# Changing an antibody against a plant SPT4 homolog

The target is the transcription elongation factor SPT4 homolog from Mesangiospermae: MGSSAPPAQIPTSFGHELRACLRCRLVKTYDQFRENGCENCPFFKMDEDPERIVDCTTPNFNGIISVMDPTRSWAARWLRIGKFVPGVYTLAVSEALPDDLQALCEEERVQYAPPKRV

Starting antibody Fv (numbered sequentially along each chain and prefixed H: or L:, while unprefixed residues are the target's): VH: EVQLVESGGGVVQPGGSLRLSCAASGFTFSDYRMHWVRQAPGKGLEWVSVISKRGDLIYYADSVKGRFSISRDDSKNSLYLQMNSLRTEDTALYYCAKELFIFDYETGIGSSILLVWGQGTTVTVSS VL: QSVLTQPPSASGTPGQRVTISCSGSSSIIGNNYINWYQQLPGTAPKLLIYSNNNRPSGVPDRFSGSKSGTSASLAISGLQSEDEADYYCAAFNRRLRDVFGGGTKLTVL

Here is the predicted structure of the unmutated complex.
């Protein structure tokens, strides 16, 4: 079960430095993305290449929720994060992942769904 | 002294191919994203392509996507642009450029800055 | 055409103040930093202003930049003959990558 996976870093502050991953909607600070990248998306290599943080994450997100057991959370299932690690997630992002990074997701055989308009 | 020197330009017919090189010196080449930018005669600057530090993430302008291929060889401190299916509108002076990336913690805005440019190499596509 | 719009030309006399505008959509200018490049005749472009209003080392303080809403401006005070060049605004956009304005040819009369 995915509930045995180690949790993502939890944001140490909730100010202007928060960003949401454009693929999995994990919310962390810029520095946390620099430290460990996105725990659900290691293929983005944000911890190796800081400019990828800007490409793969957005400060423009709406709402947050803490999900400690995503495999058993109805909110996590509706947000399509049930297979992701425990962590803090945004309810919505308003920007799509760039086309070349969507292609990277296809090469890595991972799911990507563009943002919902709701 | 940081330097970028382009080479490999020339005259080719439409539909032909050409490979540009950019030799880098004076910095740790593997630490930087690298760009190609072109300038048609009497025209403005047009961004062409960028390659990530590791070479695994690449972006192209729509005008060249599918025809051009950027690559790098860190052991030779060199950046390349393979240009296929060339058209007359690809005629330009081609520059390579070294990126400086800056992130502003106050605004969350990242900035891609083309800090160092070469002198360019000329590509002419004509019958 | 370029998604960043500049006037194709500008002019002034020595000692004058000249501004060069750069406009675009809110998704390009409003959400991004604007850089400026100077291209002297027959040479490669050179960074002049970065992140809206910062001068790199070696750029005289008579060059300044600003951004307001969907418009950015490069200002040159105390205009000198060596300022005769082409000037380009530029922005990074996650989807379009590095976007340049069409350029402005500055003539010093």
């Amino acid at each position: 079960m995915g509930s045995s996976a180690p949790p993502a870093q939890i944001p140490t502050s909730f100010g202007h430095e928060l960003r949401a991953c454009l693929r999995c909607r994990l919310v962390k600070t810029y520095d946390q993305f620099r430290e460990n990248g996105c725990e659900n998306c290691p293929f983005f290599k944000m911890d190796e290449d800081p400019e990828r943080i800007v490409d793969c994450t957005t400060p423009n997100f709406n709402g947050i929720i803490s999900v400690m057991d995503p495999t058993r959370s109805w909110a996590a299932r509706w947000l399509r994060i049930g297979k992701f690690v425990p962590g803090v997630y945004t309810l919505a992002v308003s920007e799509a992942l760039p086309d070349d990074l969507q292609a990277l997701c296809e090469e890595e055989r991972v799911q990507y769904a563009p943002p919902k308009r709701v | 002294e940081v330097q970028l020197v382009e080479s490999g330009g020339g005259v080719v017919q439409p539909g032909g191919s050409l490979r540009l090189s950019c030799a880098a010196s004076g910095f740790t080449f593997s630490d930087y994203r690298m760009h190609w930018v072109r300038q048609a005669p009497g025209k403005g600057l047009e961004w062409v392509s960028v390659i990530s530090k590791r070479g695994d993430l690449i972006y192209y302008a729509d005008s060249v996507k599918g025809r051009f291929s950027i690559s790098r060889d860190d052991s030779k401190n060199s950046l390349y642009l393979q240009m296929n299916s060339l058209r007359t509108e690809d005629t330009a002076l081609y520059y390579c450029a070294k990126e400086l990336f800056i992130f502003d913690y106050e605004t969350g805005i990242g900035s891609s800055i083309l800090l160092v440019w070469g002198q360019g190499t000329t590509v002419t596509v004509s019958s | 055409q370029s998604v960043l719009t500049q006037p194709p030309s500008a002019s002034g006399t020595p000692g004058q103040r000249v501004t060069i505008s750069c406009s675009g959509s809110s998704s390009i200018i409003g959400n991004n930093y604007i850089n400026w490049y100077q291209q002297l005749p027959g040479t490669a472009p050179k960074l002049l202003i970065y992140s809206n209003n910062n001068r790199p080392s070696g750029v005289p303080d008579r060059f300044s930049g600003s951004k307001s809403g969907t418009s950015a401006s490069l200002a040159i005070s105390g205009l000198q003959s060596e300022d005769e060049a082409d000037y380009y605004c530029a922005a990074f956009n996650r989807r379009l990558r590095d976007v340049f304005g069409g350029g402005t040819k500055l003539t010093v009369l």

All structures here are model-generated, and the effects on binding are predicted from them rather than measured.

## H:L57F

What does H:L57F do in CDR-H2?

Prediction: The candidate ranks better and becomes the template. Leucine lies against R52 and L101, while phenylalanine also reaches F44, K45 and L104. The broader ring probably covers this partly hydrophobic patch more fully, although H:D56 loses its salt bridge to R52.

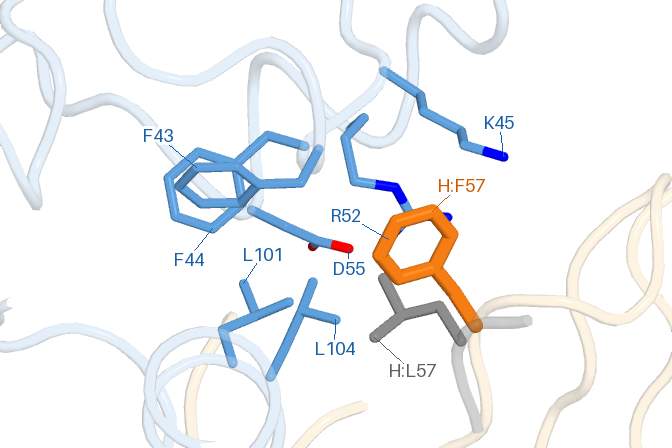
H:L57F near F44, K45, R52, L101 and L104, with the old side chain gray, the new one orange and target residues blue. Dashes in these pictures mark polar contacts in a single prediction; a bond that most other predictions lack is treated as absent in the text.

## H:F57Y

What happens when H:F57Y adds a hydroxyl to that ring?

Prediction: The predicted effect is negative, so phenylalanine stays. Tyrosine keeps R52 and L101 but gives up F44, K45 and L104. The polar tip may be hard to accommodate in this patch.

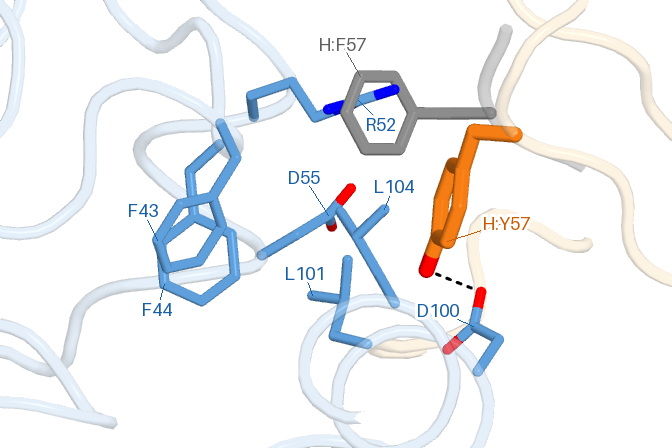
H:F57Y beside F44, R52, L101 and L104.

## H:G108Q

How does H:G108Q fare in CDR-H3?

Prediction: Predicted affinity increases, and the change joins the template. Glycine offers only a backbone hydrogen bond to R19. Glutamine preserves it and lays its side chain against H16 and E17, plausibly extending the interface along a polar target loop.

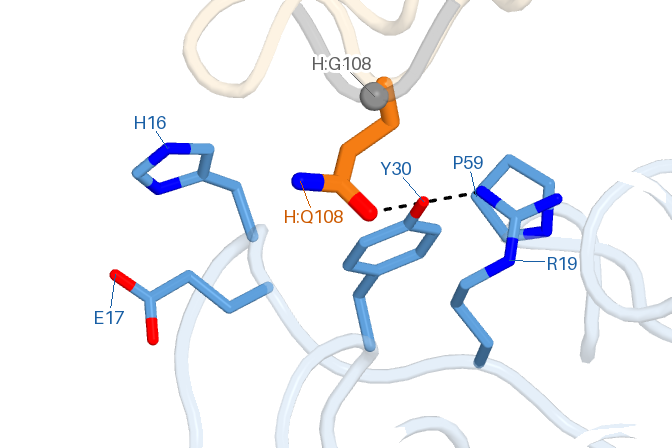
H:G108Q with H16, E17 and R19.

## H:F103Y

What is the effect of H:F103Y, also in CDR-H3?

Prediction: The ranking is essentially unchanged, and the template stands. Both rings rest on Y30 and V54, and tyrosine adds contact and a hydrogen bond with R19. That bond may only repay the cost of taking the hydroxyl out of water.

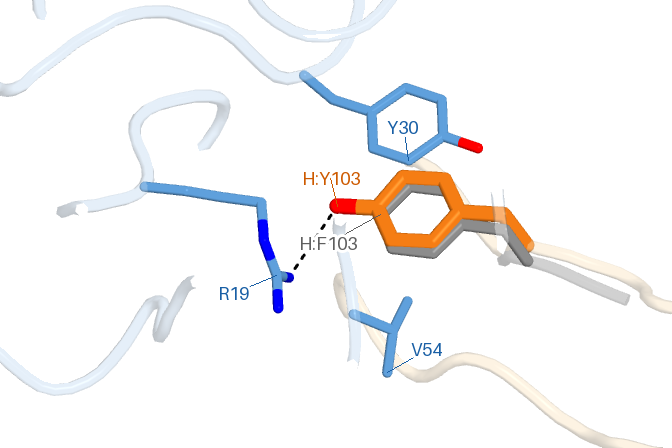
H:F103Y among R19, Y30 and V54.

## H:F57V + H:Y59D + H:G110V

What comes of combining H:F57V + H:Y59D + H:G110V across CDR-H2 and CDR-H3?

Prediction: Predicted affinity decreases sharply, and the candidate is dropped. H:V57 touches K45, D49 and R52 but misses F44, L101 and L104. H:Y59 bonds to D55 and leans on D100, whereas aspartate makes no stable contact and could be repelled by those acids. H:V110 presses against V54, which glycine only grazes. Any of these changes could contribute to the loss.

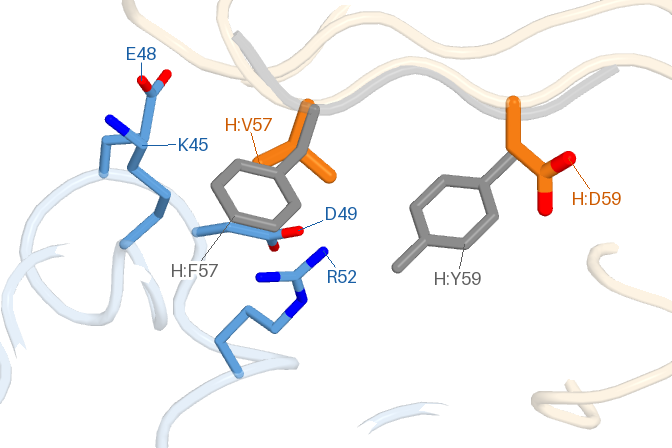
H:F57V and H:Y59D near K45, E48, D49 and R52, with the old binder overlaid on the new pose.

## H:E99H + H:F103Y + L:N93D

How does H:E99H + H:F103Y + L:N93D, spanning CDR-H3 and CDR-L3, compare?

Prediction: The predicted effect is positive, and all three changes enter the template. H:E99 holds a negative charge close to E51, while histidine hydrogen-bonds to it. H:Y103 again bonds to R19, and L:93 makes no lasting contact in either form. Elsewhere, H:R33 gains a salt bridge to D49 and H:F57 slips off L101 and L104. Since H:F103Y was neutral alone, relief of the repulsion is a plausible explanation, but H:E99H is never tested by itself.

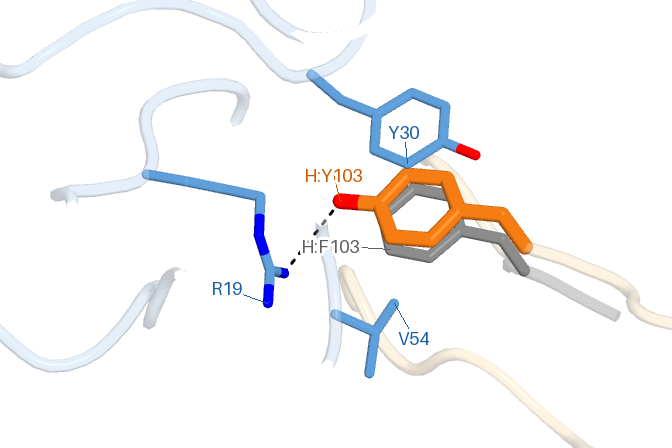
H:F103Y with R19, Y30 and V54.

## H:Y105F

What follows when H:Y105F removes a hydroxyl from CDR-H3?

Prediction: This candidate ranks worse, so tyrosine is kept. H:Y105 lies against the helix residues Y30 and D31 and hydrogen-bonds to D31. Phenylalanine retains only Y30, suggesting that the bond to the carboxylate matters.

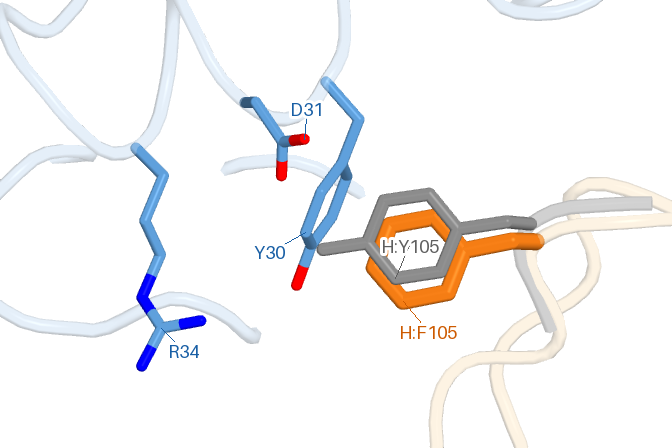
H:Y105F beside Y30, D31 and R34.

## H:G110N

What does H:G110N do in CDR-H3?

Prediction: The predicted effect is strongly negative, and glycine remains. Asparagine sits against V54, which glycine merely brushes, while L:R94 loses its bond to the V54 backbone and H:Y59 its bond to R52. The earlier candidate containing H:G110V also fell sharply. There may be no room for a side chain, or the loop may need a backbone shape that favors glycine.

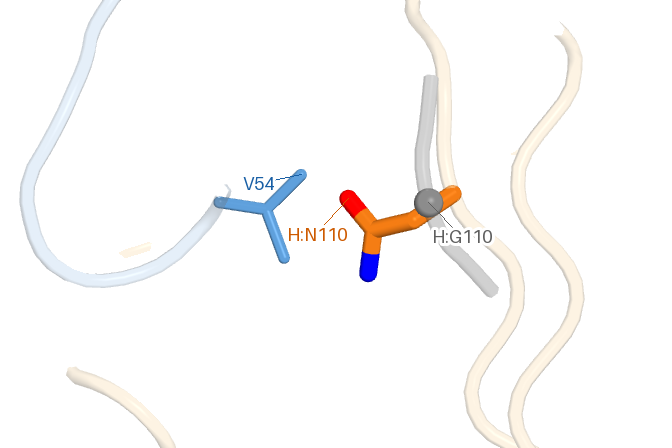
H:G110N next to V54.

## L:F92N

How does L:F92N play out in CDR-L3?

Prediction: Predicted affinity holds about level, and the change is not adopted. Phenylalanine only skims E51, V54 and D55, and asparagine has no consistent contact. The ring appears to contribute little to the interface.

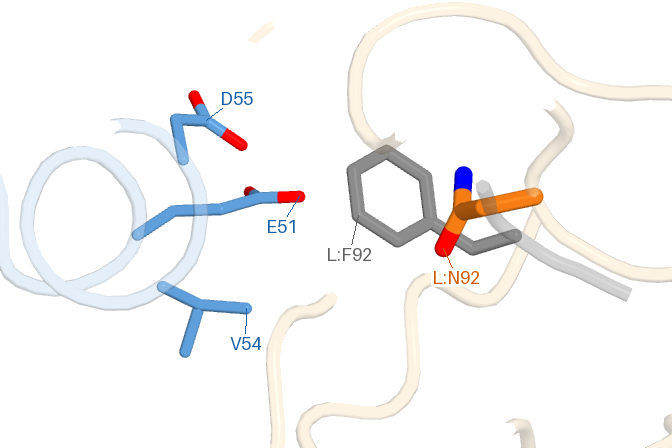
L:F92N near E51, V54 and D55.

## L:D98T

What happens when L:D98T removes a charge from CDR-L3?

Prediction: The predicted effect is neutral, leaving the template as it is. Neither residue steadily touches the target. A hydrogen bond appears between H:S112 and E51, without evident benefit.

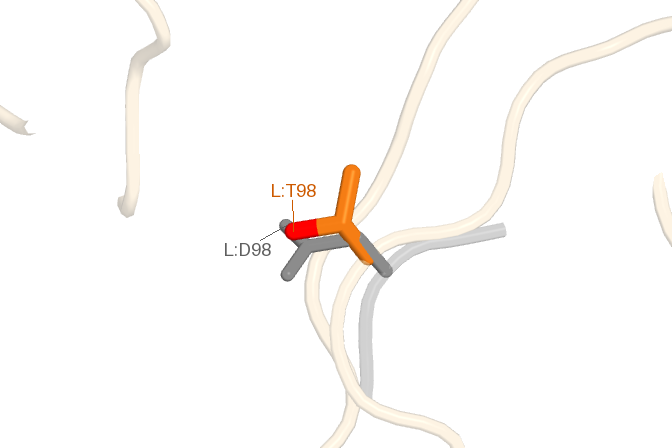
L:D98T, with no target residue close enough to draw.

## H:L115D

What happens when H:L115D introduces a charge into CDR-H3?

Prediction: The candidate ranks about the same and is set aside. Neither leucine nor aspartate engages the target, which probably explains why such different side chains perform alike.

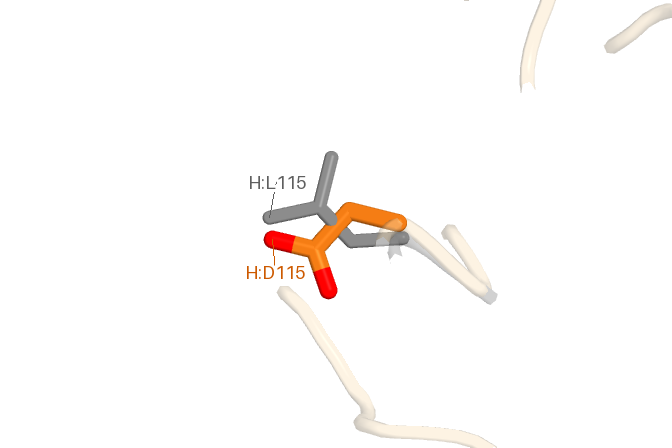
H:L115D, with no target residue near enough to show.

## H:R33Y

How does H:R33Y fare in CDR-H1?

Prediction: There is no clear shift in predicted affinity, so arginine stays. It forms salt bridges with D49 and E51 but sits near the positive R52. Tyrosine lies against both acids and hydrogen-bonds to D49 and R52. The lost attraction may be balanced by the new bonds and reduced repulsion.

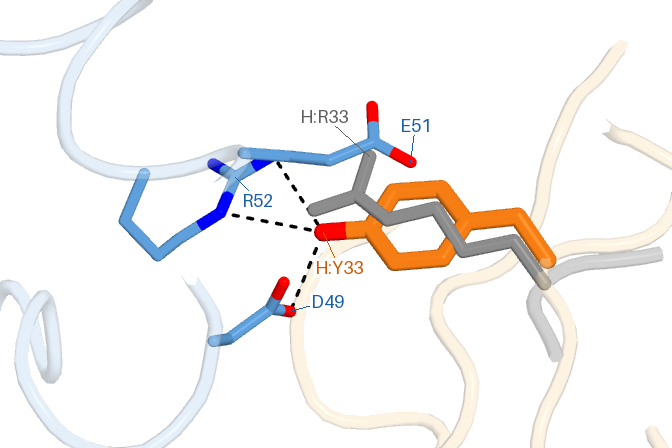
H:R33Y among D49, E51 and R52.

## H:F57Y + H:I113A + L:N31R

What results from H:F57Y + H:I113A + L:N31R, in CDR-H2, CDR-H3 and CDR-L1?

Prediction: Predicted affinity decreases, and none of the changes is kept. H:Y57 holds R52 and trades K45 for L101 and L104, while H:113 and L:31 lack stable target contacts before and after. H:Y59 loses its bond to R52, and L:R97 its salt bridge to D55. H:F57Y is a likely contributor, having ranked worse alone, and reaching the leucines is evidently not enough.

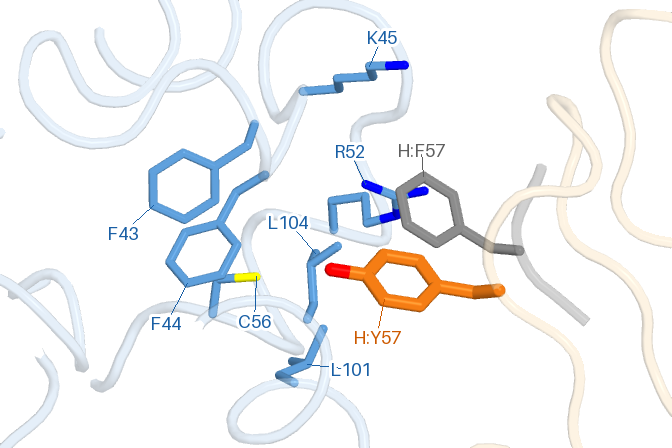
H:F57Y with F44, K45, R52, L101 and L104.

## H:H99N + H:F101Y + L:F92N

Where does H:H99N + H:F101Y + L:F92N, in CDR-H3 and CDR-L3, rank?

Prediction: It ranks worse, so the template is retained. H:N99 preserves the hydrogen bond to E51. H:F101 covers P50, E51 and V54, but tyrosine keeps only E51. L:F92N again removes glancing contacts and was neutral alone, which points toward the heavy-chain changes. Lost hydrophobic contact at H:101 is a reasonable explanation, though H:H99N cannot be excluded.

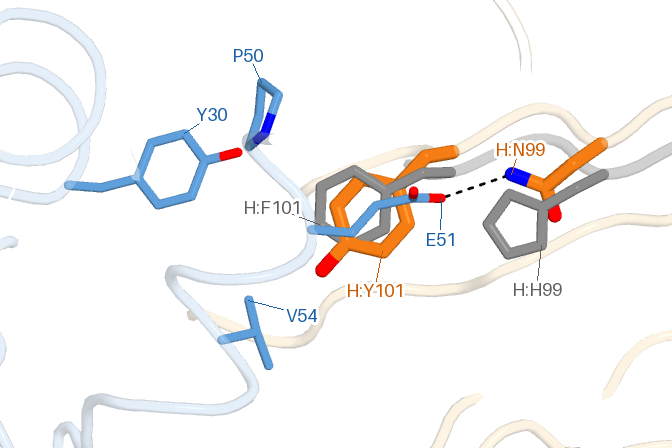
H:F101Y and H:H99N near P50, E51 and V54.

## H:I109R + H:I113A + L:F92N

What does H:I109R + H:I113A + L:F92N do in those same loops?

Prediction: The predicted effect is negligible, and the candidate is not carried forward. H:109 and H:113 make no steady target contact with either old or new side chains, and L:92 loses only its faint touch on E51, V54 and D55. H:D56 loses a salt bridge to K45 and L:R94 some of its grip on V54 and D55, so the contacts do not fully explain the tie.

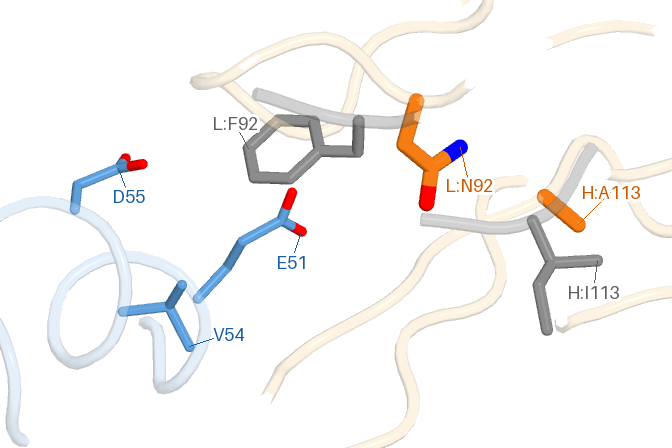
L:F92N and H:I113A, with E51, V54 and D55 drawn.

## H:Y105I

What happens when H:Y105I replaces a CDR-H3 ring with a branched side chain?

Prediction: The predicted effect is negative, and tyrosine stays. Isoleucine leaves Y30 and D31 and touches E17 instead. Like phenylalanine, it cannot hydrogen-bond to D31, and it also lacks a flat face for Y30.

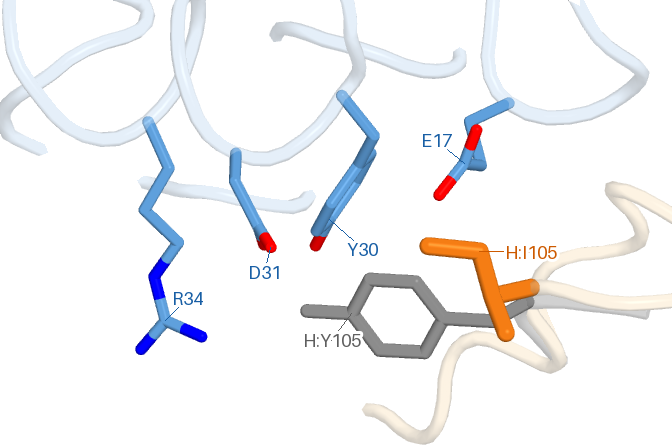
H:Y105I with E17, Y30, D31 and R34.

## The resulting design

The best design carries H:L57F + H:E99H + H:F103Y + H:G108Q + L:N93D. It ranks far better than the start, and its predicted interface is moderately confident.

Final sequence: VH: EVQLVESGGGVVQPGGSLRLSCAASGFTFSDYRMHWVRQAPGKGLEWVSVISKRGDFIYYADSVKGRFSISRDDSKNSLYLQMNSLRTEDTALYYCAKHLFIYDYETQIGSSILLVWGQGTTVTVSS VL: QSVLTQPPSASGTPGQRVTISCSGSSSIIGNNYINWYQQLPGTAPKLLIYSNNNRPSGVPDRFSGSKSGTSASLAISGLQSEDEADYYCAAFDRRLRDVFGGGTKLTVL

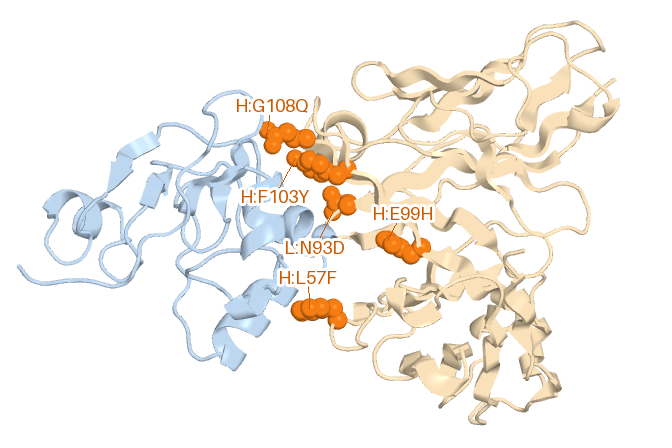
The final complex, with the target pale blue, the binder pale orange and the changed side chains as orange spheres.

## What does this target want from a binder?

The predictions favor aromatic side chains matched to their surroundings. At H:57, beside K45 and R52, phenylalanine beats leucine and tyrosine. At H:105, tyrosine beats phenylalanine and isoleucine, probably because it both covers Y30 and bonds to D31. H:103 accepts phenylalanine or tyrosine against Y30 and V54. H:F101, over P50, E51 and V54, and H:Y59, bonded to R52 and D100, look worth keeping, although they were changed only in combinations.

The modelled interface also pairs target acids with positive groups or hydrogen-bond donors. H:R33 meets D49 and E51, and tyrosine serves there about equally well. H:H99 bonds to E51, while the untested H:R54, L:R97 and L:R94 pair with E48, D55 and E95 respectively. At H:108, glutamine is favored over glycine and reaches the stretch from H16 to R19.

The predictions argue for keeping glycine at H:110 and, less firmly, for avoiding acids at H:59 and H:99. Changes at positions with little target contact, such as L:92, L:98 and H:115, bring no predicted gain.